User: The target is a metal ABC transporter ATPase from Burkholderiaceae: MGIDMQIVYLGFAGAAPLEAEAGAQLVRLARFSALVSHCHLAIEALRPGSSRPLYDVRLDLVTPARELKPIAHCADDDAKAAIRRAFDVAELALETAIGMERGH
The starting design is an 80-residue minibinder: SESYRHNLDYSFLSKAEQRRVERRARRLAARLLAEDREYFERITYSEFFDVVAARVHGMDDRTFIALANLAYDALRRRRQ

Predicted starting complex, target first:
């Protein structure tokens, strides 16, 4: 059993490439399954219909202690890049949390 | 009115619980708009999520996420 993920698309219908990117990024968090039970990823189109797209990506993690931990809030005209950056932040935060748990 | 499609998963809640969360979401959206319509008409999802997180406590995290998402949906519907 891995980490559950919900993706929410706001202001647009979503896209298979974005779901594929999010799924690929979630693999990076698999080793932290003792710290994370659920991942909530929200992707909002801030300029729907515009020739200059902008996407706002928010990632929250739910821990086994029932704490909702906001991890990242990234905006980018490239939604895949914003997703990758959000998971970069999440991975670093979880690595830091493991260091604190194993600290002396 | 079709501006959003959500991959919302309520299946972990009973039907009665789903109705209760939906009603609470609608009331929350209405209250927030009454408090500051200009701000909440322009708010982004991420900003809204933080507002709800600051106001709602003692709720299971998955149910909280459902509440926040339904409240944002209700908020967006009222902006039309």
């Amino acid at each position: 059993m891995g980490i559950d993920m919900q993706i929410v698309y706001l202001g647009f219908a979503g896209a298979a490439p974005l779901e594929a990117e999010a799924g690929a990024q979630l693999v990076r968090l698999a080793r932290f399954s003792a710290l994370v039970s659920h991942c909530h990823l929200a992707i909002e189109a801030l300029r729907p219909g515009s020739s200059r797209p902008l996407y706002d990506v928010r990632l929250d993690l739910v821990t086994p202690a029932r704490e909702l931990k906001p991890i990242a809030h990234c905006a980018d005209d490239d939604a895949k890049a914003a997703i990758r950056r959000a998971f970069d932040v999440a991975e670093l935060a979880l690595e830091t949390a493991i260091g604190m748990e194993r600290g002396h | 009115s079709e501006s959003y499609r959500h991959n919302l998963d309520y299946s972990f809640l009973s039907k009665a619980e789903q109705r209760r969360v939906e009603r609470r979401a609608r009331r929350l959206a209405a209250r927030l708009l009454a408090e500051d319509r200009e701000y909440f008409e322009r708010i982004t999802y991420s900003e809204f999520f933080d507002v709800v997180a600051a106001r709602v406590h003692g709720m299971d995290d998955r149910t909280f996420i459902a509440l926040a998402n339904l409240a944002y949906d209700a908020l967006r519907r009222r902006r039309q």
How does it sit?

Expert: Its third and fourth helices lie across the target's strands. From helix 3, Y45 rests on target L10 and A42 and hydrogen-bonds to H40, while binder D50 forms a salt bridge with target R58. From helix 4, D61, F64 and I65 gather around target L68, and binder Y72 meets target L10 and E44. All structures and effects here are computed, not measured experimentally.

User: What does N7M+I65A+R76D do?

Expert: It is expected to reduce affinity sharply, and no reliable pose emerges. Binder N7 and R76 only graze the target, whereas I65 covers target H40 and L68. Alanine probably leaves a hollow there, though this step cannot separate the mutations.

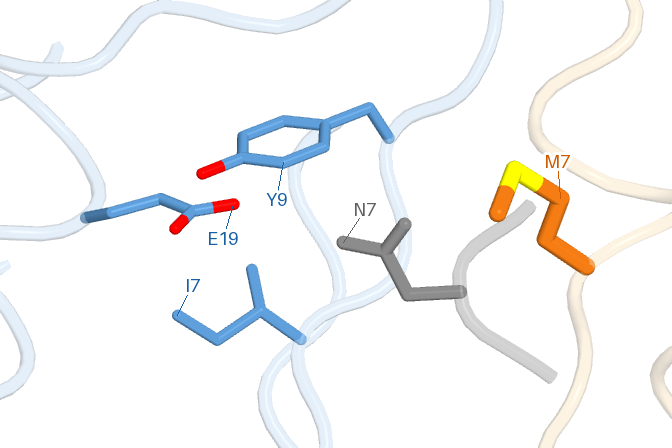
N7M overlaid on the earlier pose, with the old side chain gray, the new one orange, and target I7, Y9 and E19 blue. In every panel, a dashed line is a polar contact in that particular model; a bond that most other predictions lack is treated as absent in the text.

User: And D50Y+D60I?

Expert: The pair is predicted to be strongly deleterious, leaving the binder's placement uncertain. Tyrosine cannot replace the charge pairing of binder D50 with target R58, and isoleucine removes an acid near target R66. Either loss could matter.

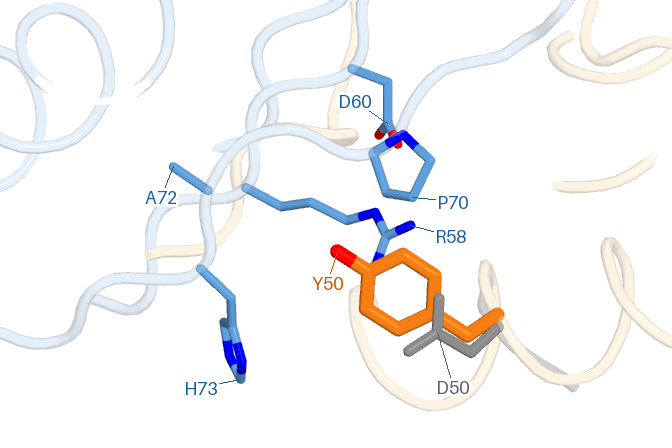
D50Y on the earlier pose, near target R58, D60 and H73.

User: What about Y4F+Y45R+R62K?

Expert: This is expected to reduce affinity greatly, with no dependable complex. Originally, binder Y4 touches target L10, and binder R62 pairs with target D4. Y45R puts a charge where a ring covers target L10 and A42, a plausible mismatch.

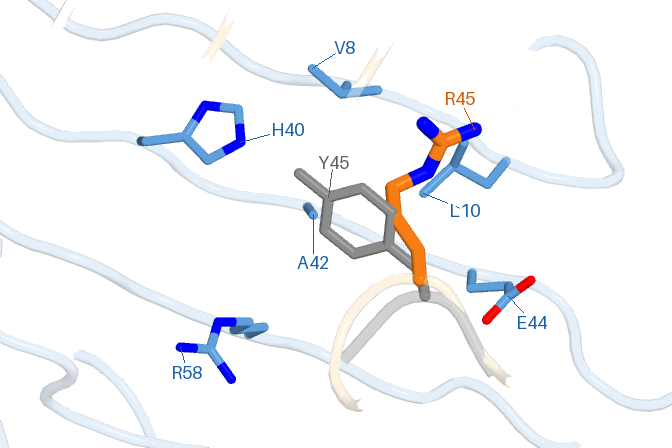
Y45R on the earlier pose, among target L10, H40, A42 and E44.

User: How does N7M+F49Y+D61E fare?

Expert: It is predicted to be highly deleterious, and the pose is unresolved. Binder F49 lies against target H40, R58 and L68, where an added hydroxyl may fit poorly. Binder D61 hydrogen-bonds to the backbone of target E67 and L68, which the longer glutamate might overshoot.

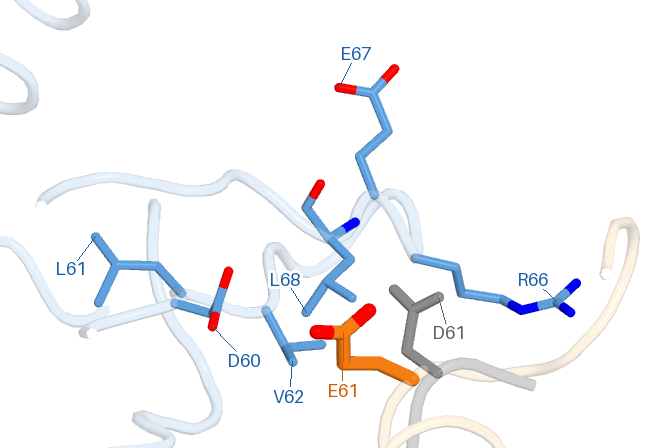
D61E on the earlier pose, beside target V62, R66, E67 and L68.

User: And L8S+Y45M?

Expert: These mutations are expected to reduce affinity substantially, and no clear binding mode remains. Binder L8 only brushes target Q6 and V8, so suspicion falls on Y45M. Methionine, like arginine earlier, lacks the ring and hydroxyl that suit target L10, A42 and H40.

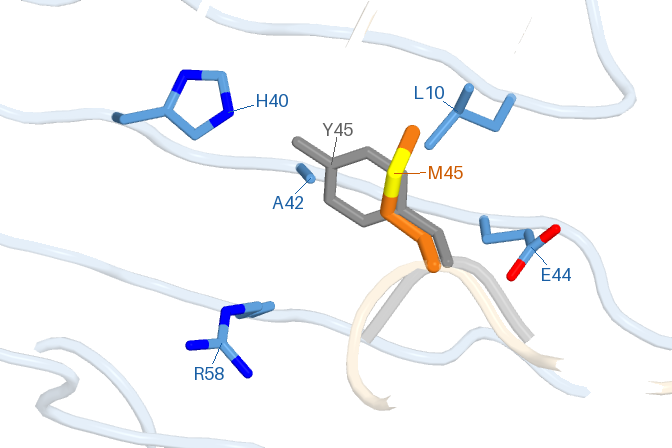
Y45M on the earlier pose, facing target L10, H40 and A42.

User: What happens with D61N+I65S?

Expert: The step is predicted to be severely deleterious, without a trustworthy pose. Asparagine removes the binder's charge beside target R66, and serine withdraws hydrophobic bulk from target H40 and L68. The starting design remains the running best.

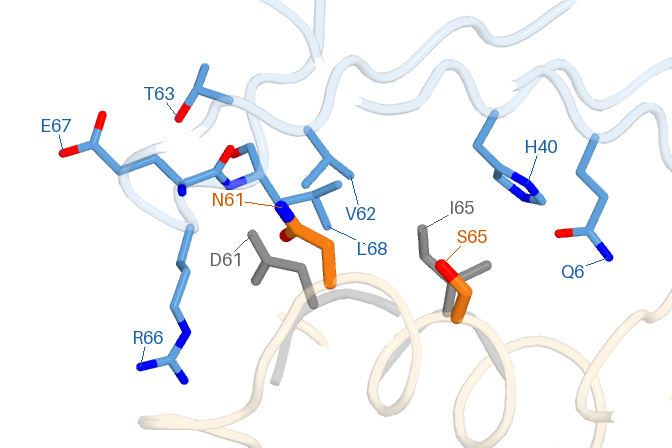
D61N+I65S on the earlier pose, near target H40, R66 and L68.

User: And D61P+R62L?

Expert: This pair is expected to enhance affinity greatly and becomes the running best. Proline gives up the hydrogen bonds to the target backbone but still sits against target V62, R66 and L68. Leucine loses the salt bridge to target D4 and lies on H38 and R66, while binder D60 gains a salt bridge with target R66. Proline may steady the start of helix 4, and removing arginine may ease repulsion near target R66, but neither mutation is tested alone.

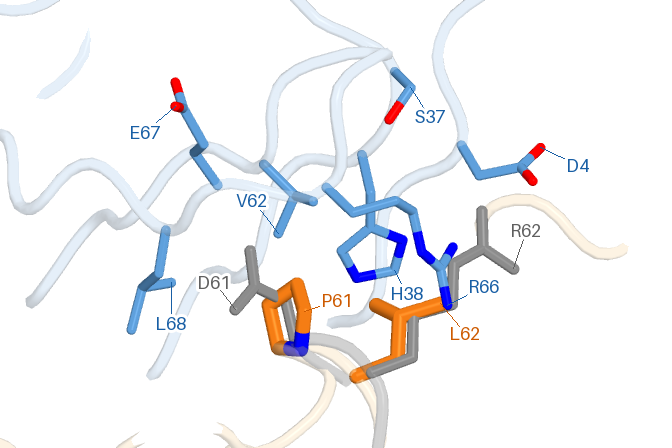
D61P+R62L with target D4, H38, V62, R66 and L68.

User: On that background, what does Y4F+F49V do?

Expert: It is predicted to be neutral and is not kept. Binder residue 4 loses a marginal touch on target E19. Valine keeps F49's contact with target R58 but lets go of target D60 and L68. Target H40 now hydrogen-bonds to binder N69 instead of Y45. A ring at binder position 49 seems dispensable here.

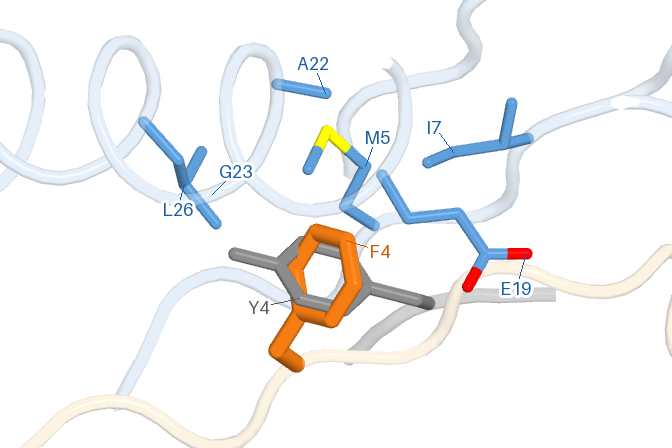
Y4F near target I7, E19 and A22, with the old binder overlaid on the new pose.

User: What about N7M+Y72W?

Expert: That is expected to reduce affinity steeply, and the binder cannot be placed reliably. Its N7 has no lasting contact, but Y72 touches target L10 and hydrogen-bonds to E44. Tryptophan is bulkier and lacks that hydroxyl. Still, every variant with N7M fares poorly, so it may contribute.

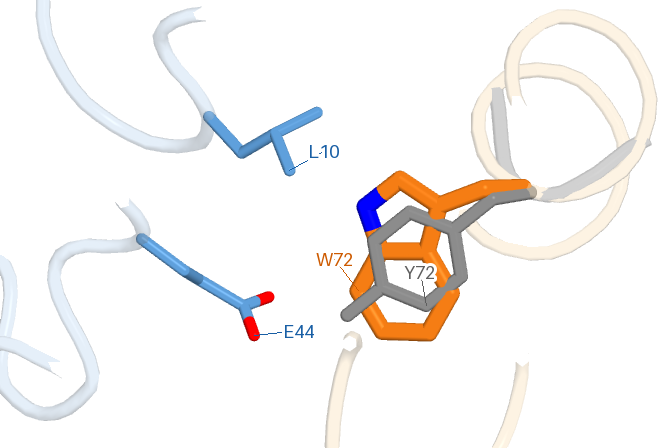
Y72W on the earlier pose, beside target L10 and E44.

User: And P61E+F64I+Y72R?

Expert: The combination is predicted to be very deleterious, with no settled pose. It replaces binder P61 and F64, both nestled against target L68, and removes the ring over target L10. Packing plausibly suffers at both sites.

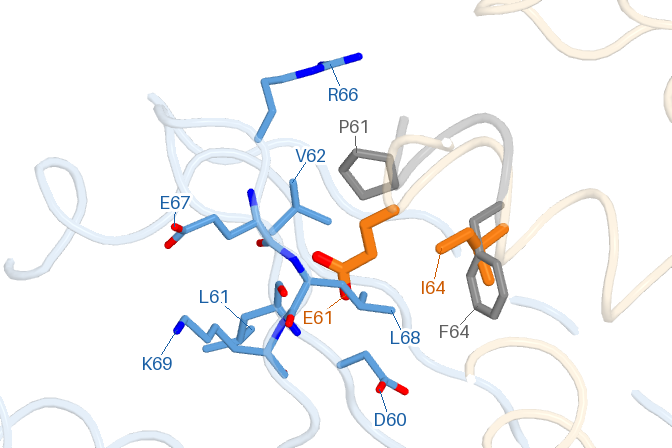
P61E+F64I on the earlier pose, around target V62, R66 and L68.

User: How about R5L+H6K+R20E?

Expert: This step is predicted to be beneficial, and all three mutations carry forward. Where arginine skims target V8, leucine settles onto V8 and L10, a natural hydrophobic match. Binder K6 and Y4 now form backbone-to-backbone hydrogen bonds with target Y9 and G11, respectively, suggesting that the loop lines up like an extra strand. Binder residue 20 makes no stable contact before or after.

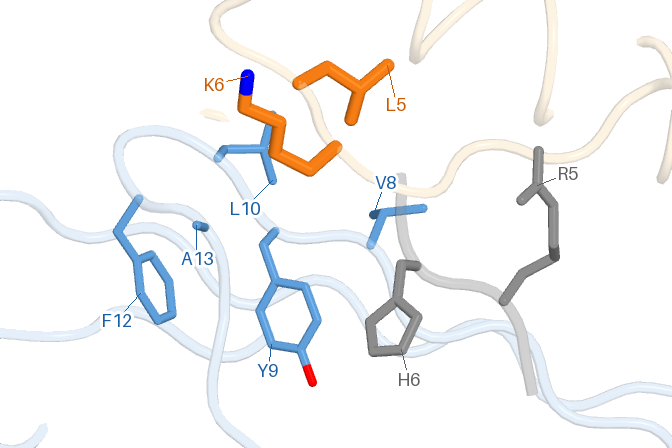
R5L+H6K along target V8, Y9 and L10, with the old binder overlaid on the new pose.

User: What does L5F+L62F+I65M do?

Expert: It is expected to reduce affinity. Binder residues 5 and 65 keep their partners, and F62 reaches beyond target H38 to V62 and R66. However, binder L8 leaves target V8, and binder Y45 loses its hydrogen bond to target H40. The added bulk may displace useful neighbors.

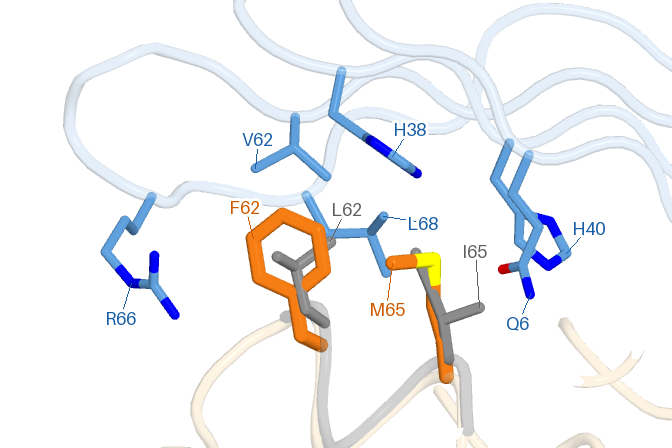
I65M+L62F against target H38, H40, V62 and L68.

User: And N7G+L8F?

Expert: The predicted effect is neutral, so the running best stands. Glycine gives up packing against target Y9, while phenylalanine extends from target V8 to Q6 and H40. Binder N69 loses its hydrogen bond to target H40. Gains and losses may cancel.

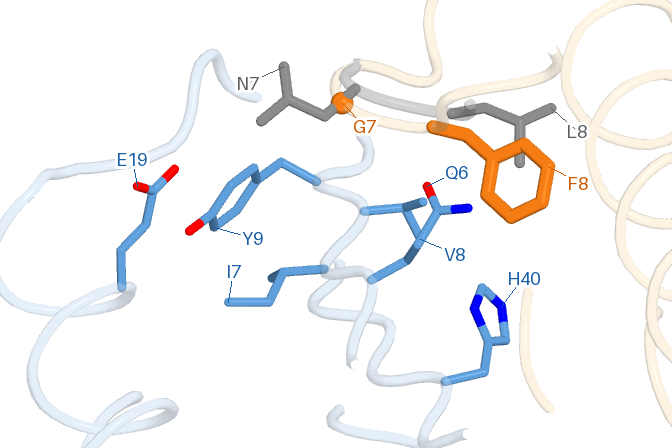
N7G+L8F near target Q6, V8, Y9 and H40.

User: What about N7D+P61V+N69W?

Expert: This is predicted to be strongly deleterious. Valine retains proline's partners, but aspartate leaves target Y9, and tryptophan trades the hydrogen bond to target H40 for contact with V8. The pose shifts, separating binder L5 from target V8 and breaking binder Y4's bonds to target G11 and E44. Tryptophan may be crowding out the loop.

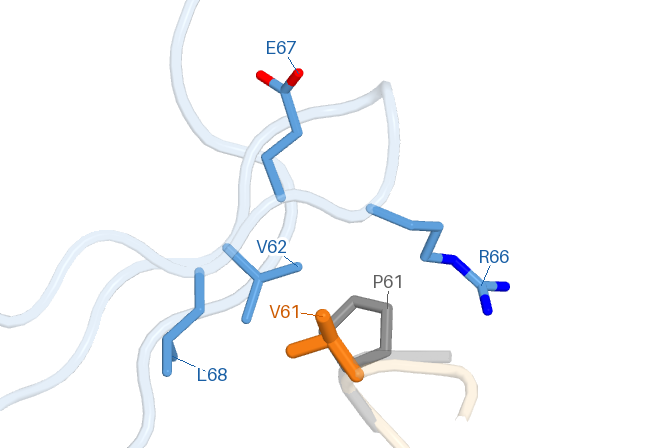
P61V beside target V62, R66, E67 and L68.

User: And P61S+I65V+R76E?

Expert: Together they are expected to reduce affinity sharply. Serine hydrogen-bonds to the backbone of target R66 and L68, but the shorter valine no longer reaches L68. Binder R76's salt bridge with target E44 disappears, and glutamate likely repels that acid. The loop's backbone bonds to target Y9 and G11 also go.

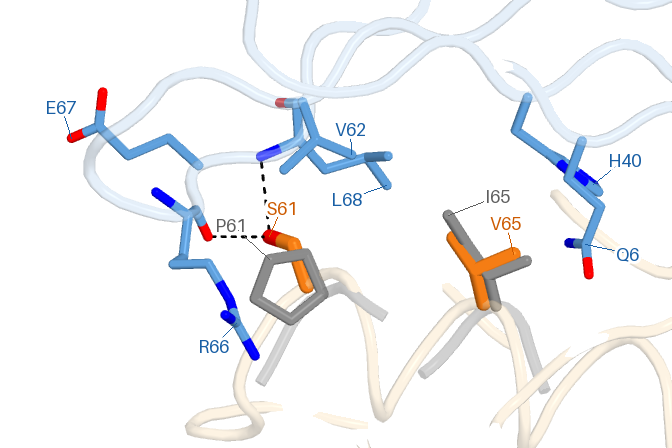
P61S+I65V with target H40, R66 and L68.

User: How does L8F+A34R+N69A fare?

Expert: It is predicted to be deleterious. Phenylalanine adds contact with target Q6, binder residue 34 stays unengaged, and alanine drops the hydrogen bond to target H40. That bond also vanishes in the neutral N7G+L8F, so its loss alone does not explain the result.

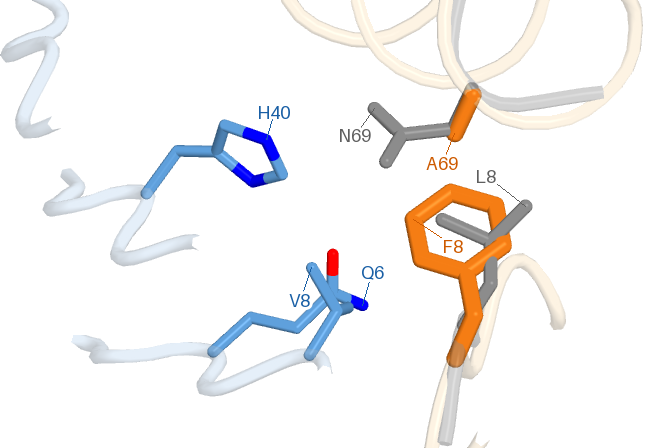
L8F+N69A near target Q6, V8 and H40.

User: And D9R+D50E+I65L?

Expert: This step is expected to reduce affinity greatly. Leucine still covers target H40 and L68, but binder residue 9 loses its backbone hydrogen bond to target Q6, and glutamate fails to keep the salt bridge with target R58. The binder shifts, losing its backbone pairing with target Y9 and G11. Charge alone may not suffice at binder position 50.

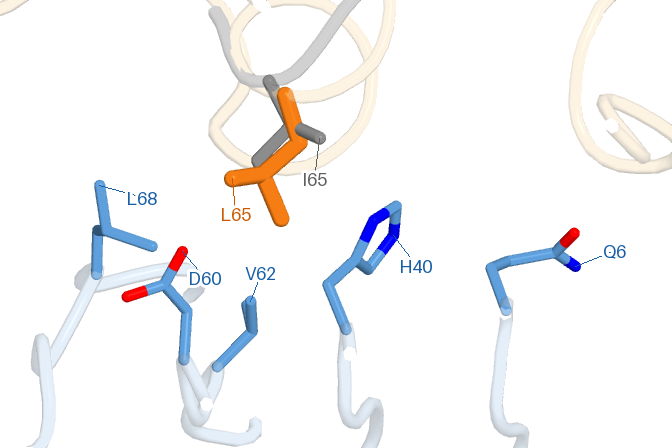
I65L beside target H40, V62 and L68.

User: Which design is best overall?

Expert: It is the one carrying R5L+H6K+R20E+D61P+R62L, which together are expected to enhance affinity greatly over the start: SESYLKNLDYSFLSKAEQREVERRARRLAARLLAEDREYFERITYSEFFDVVAARVHGMDPLTFIALANLAYDALRRRRQ

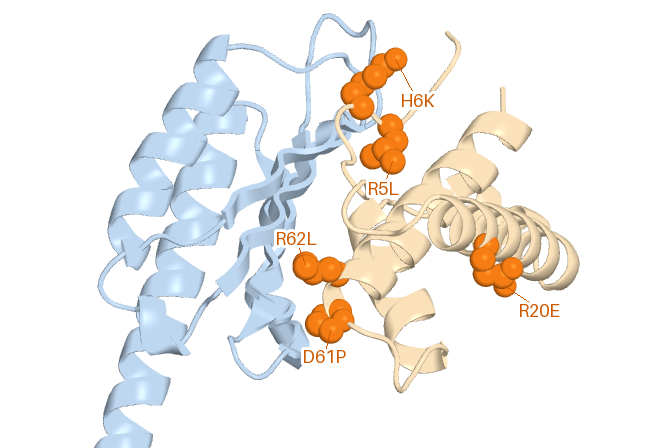
The final complex, with the target pale blue, the binder pale orange and side chains that differ from the start as orange spheres.

User: What does this target want from a binder?

Expert: The predictions favor hydrophobic cover over its strands, bordered by matched charges. On the binder, that means tyrosines at 45 and 72 beside target L10, P61, F64 and I65 around target L68, and leucine at 62 on target H38. Binder D50, D60 and R76 pair with target R58, R66 and E44, respectively. They also favor leucine at binder position 5, in a loop whose backbone bonds to target Y9 and G11.

Binder positions 8 and 49 appear to allow some variation. The predictions disfavor designs that replace Y45 or Y72, shrink I65, break the salt bridges or dislodge the loop, although each of these lessons comes from mutations made in combination.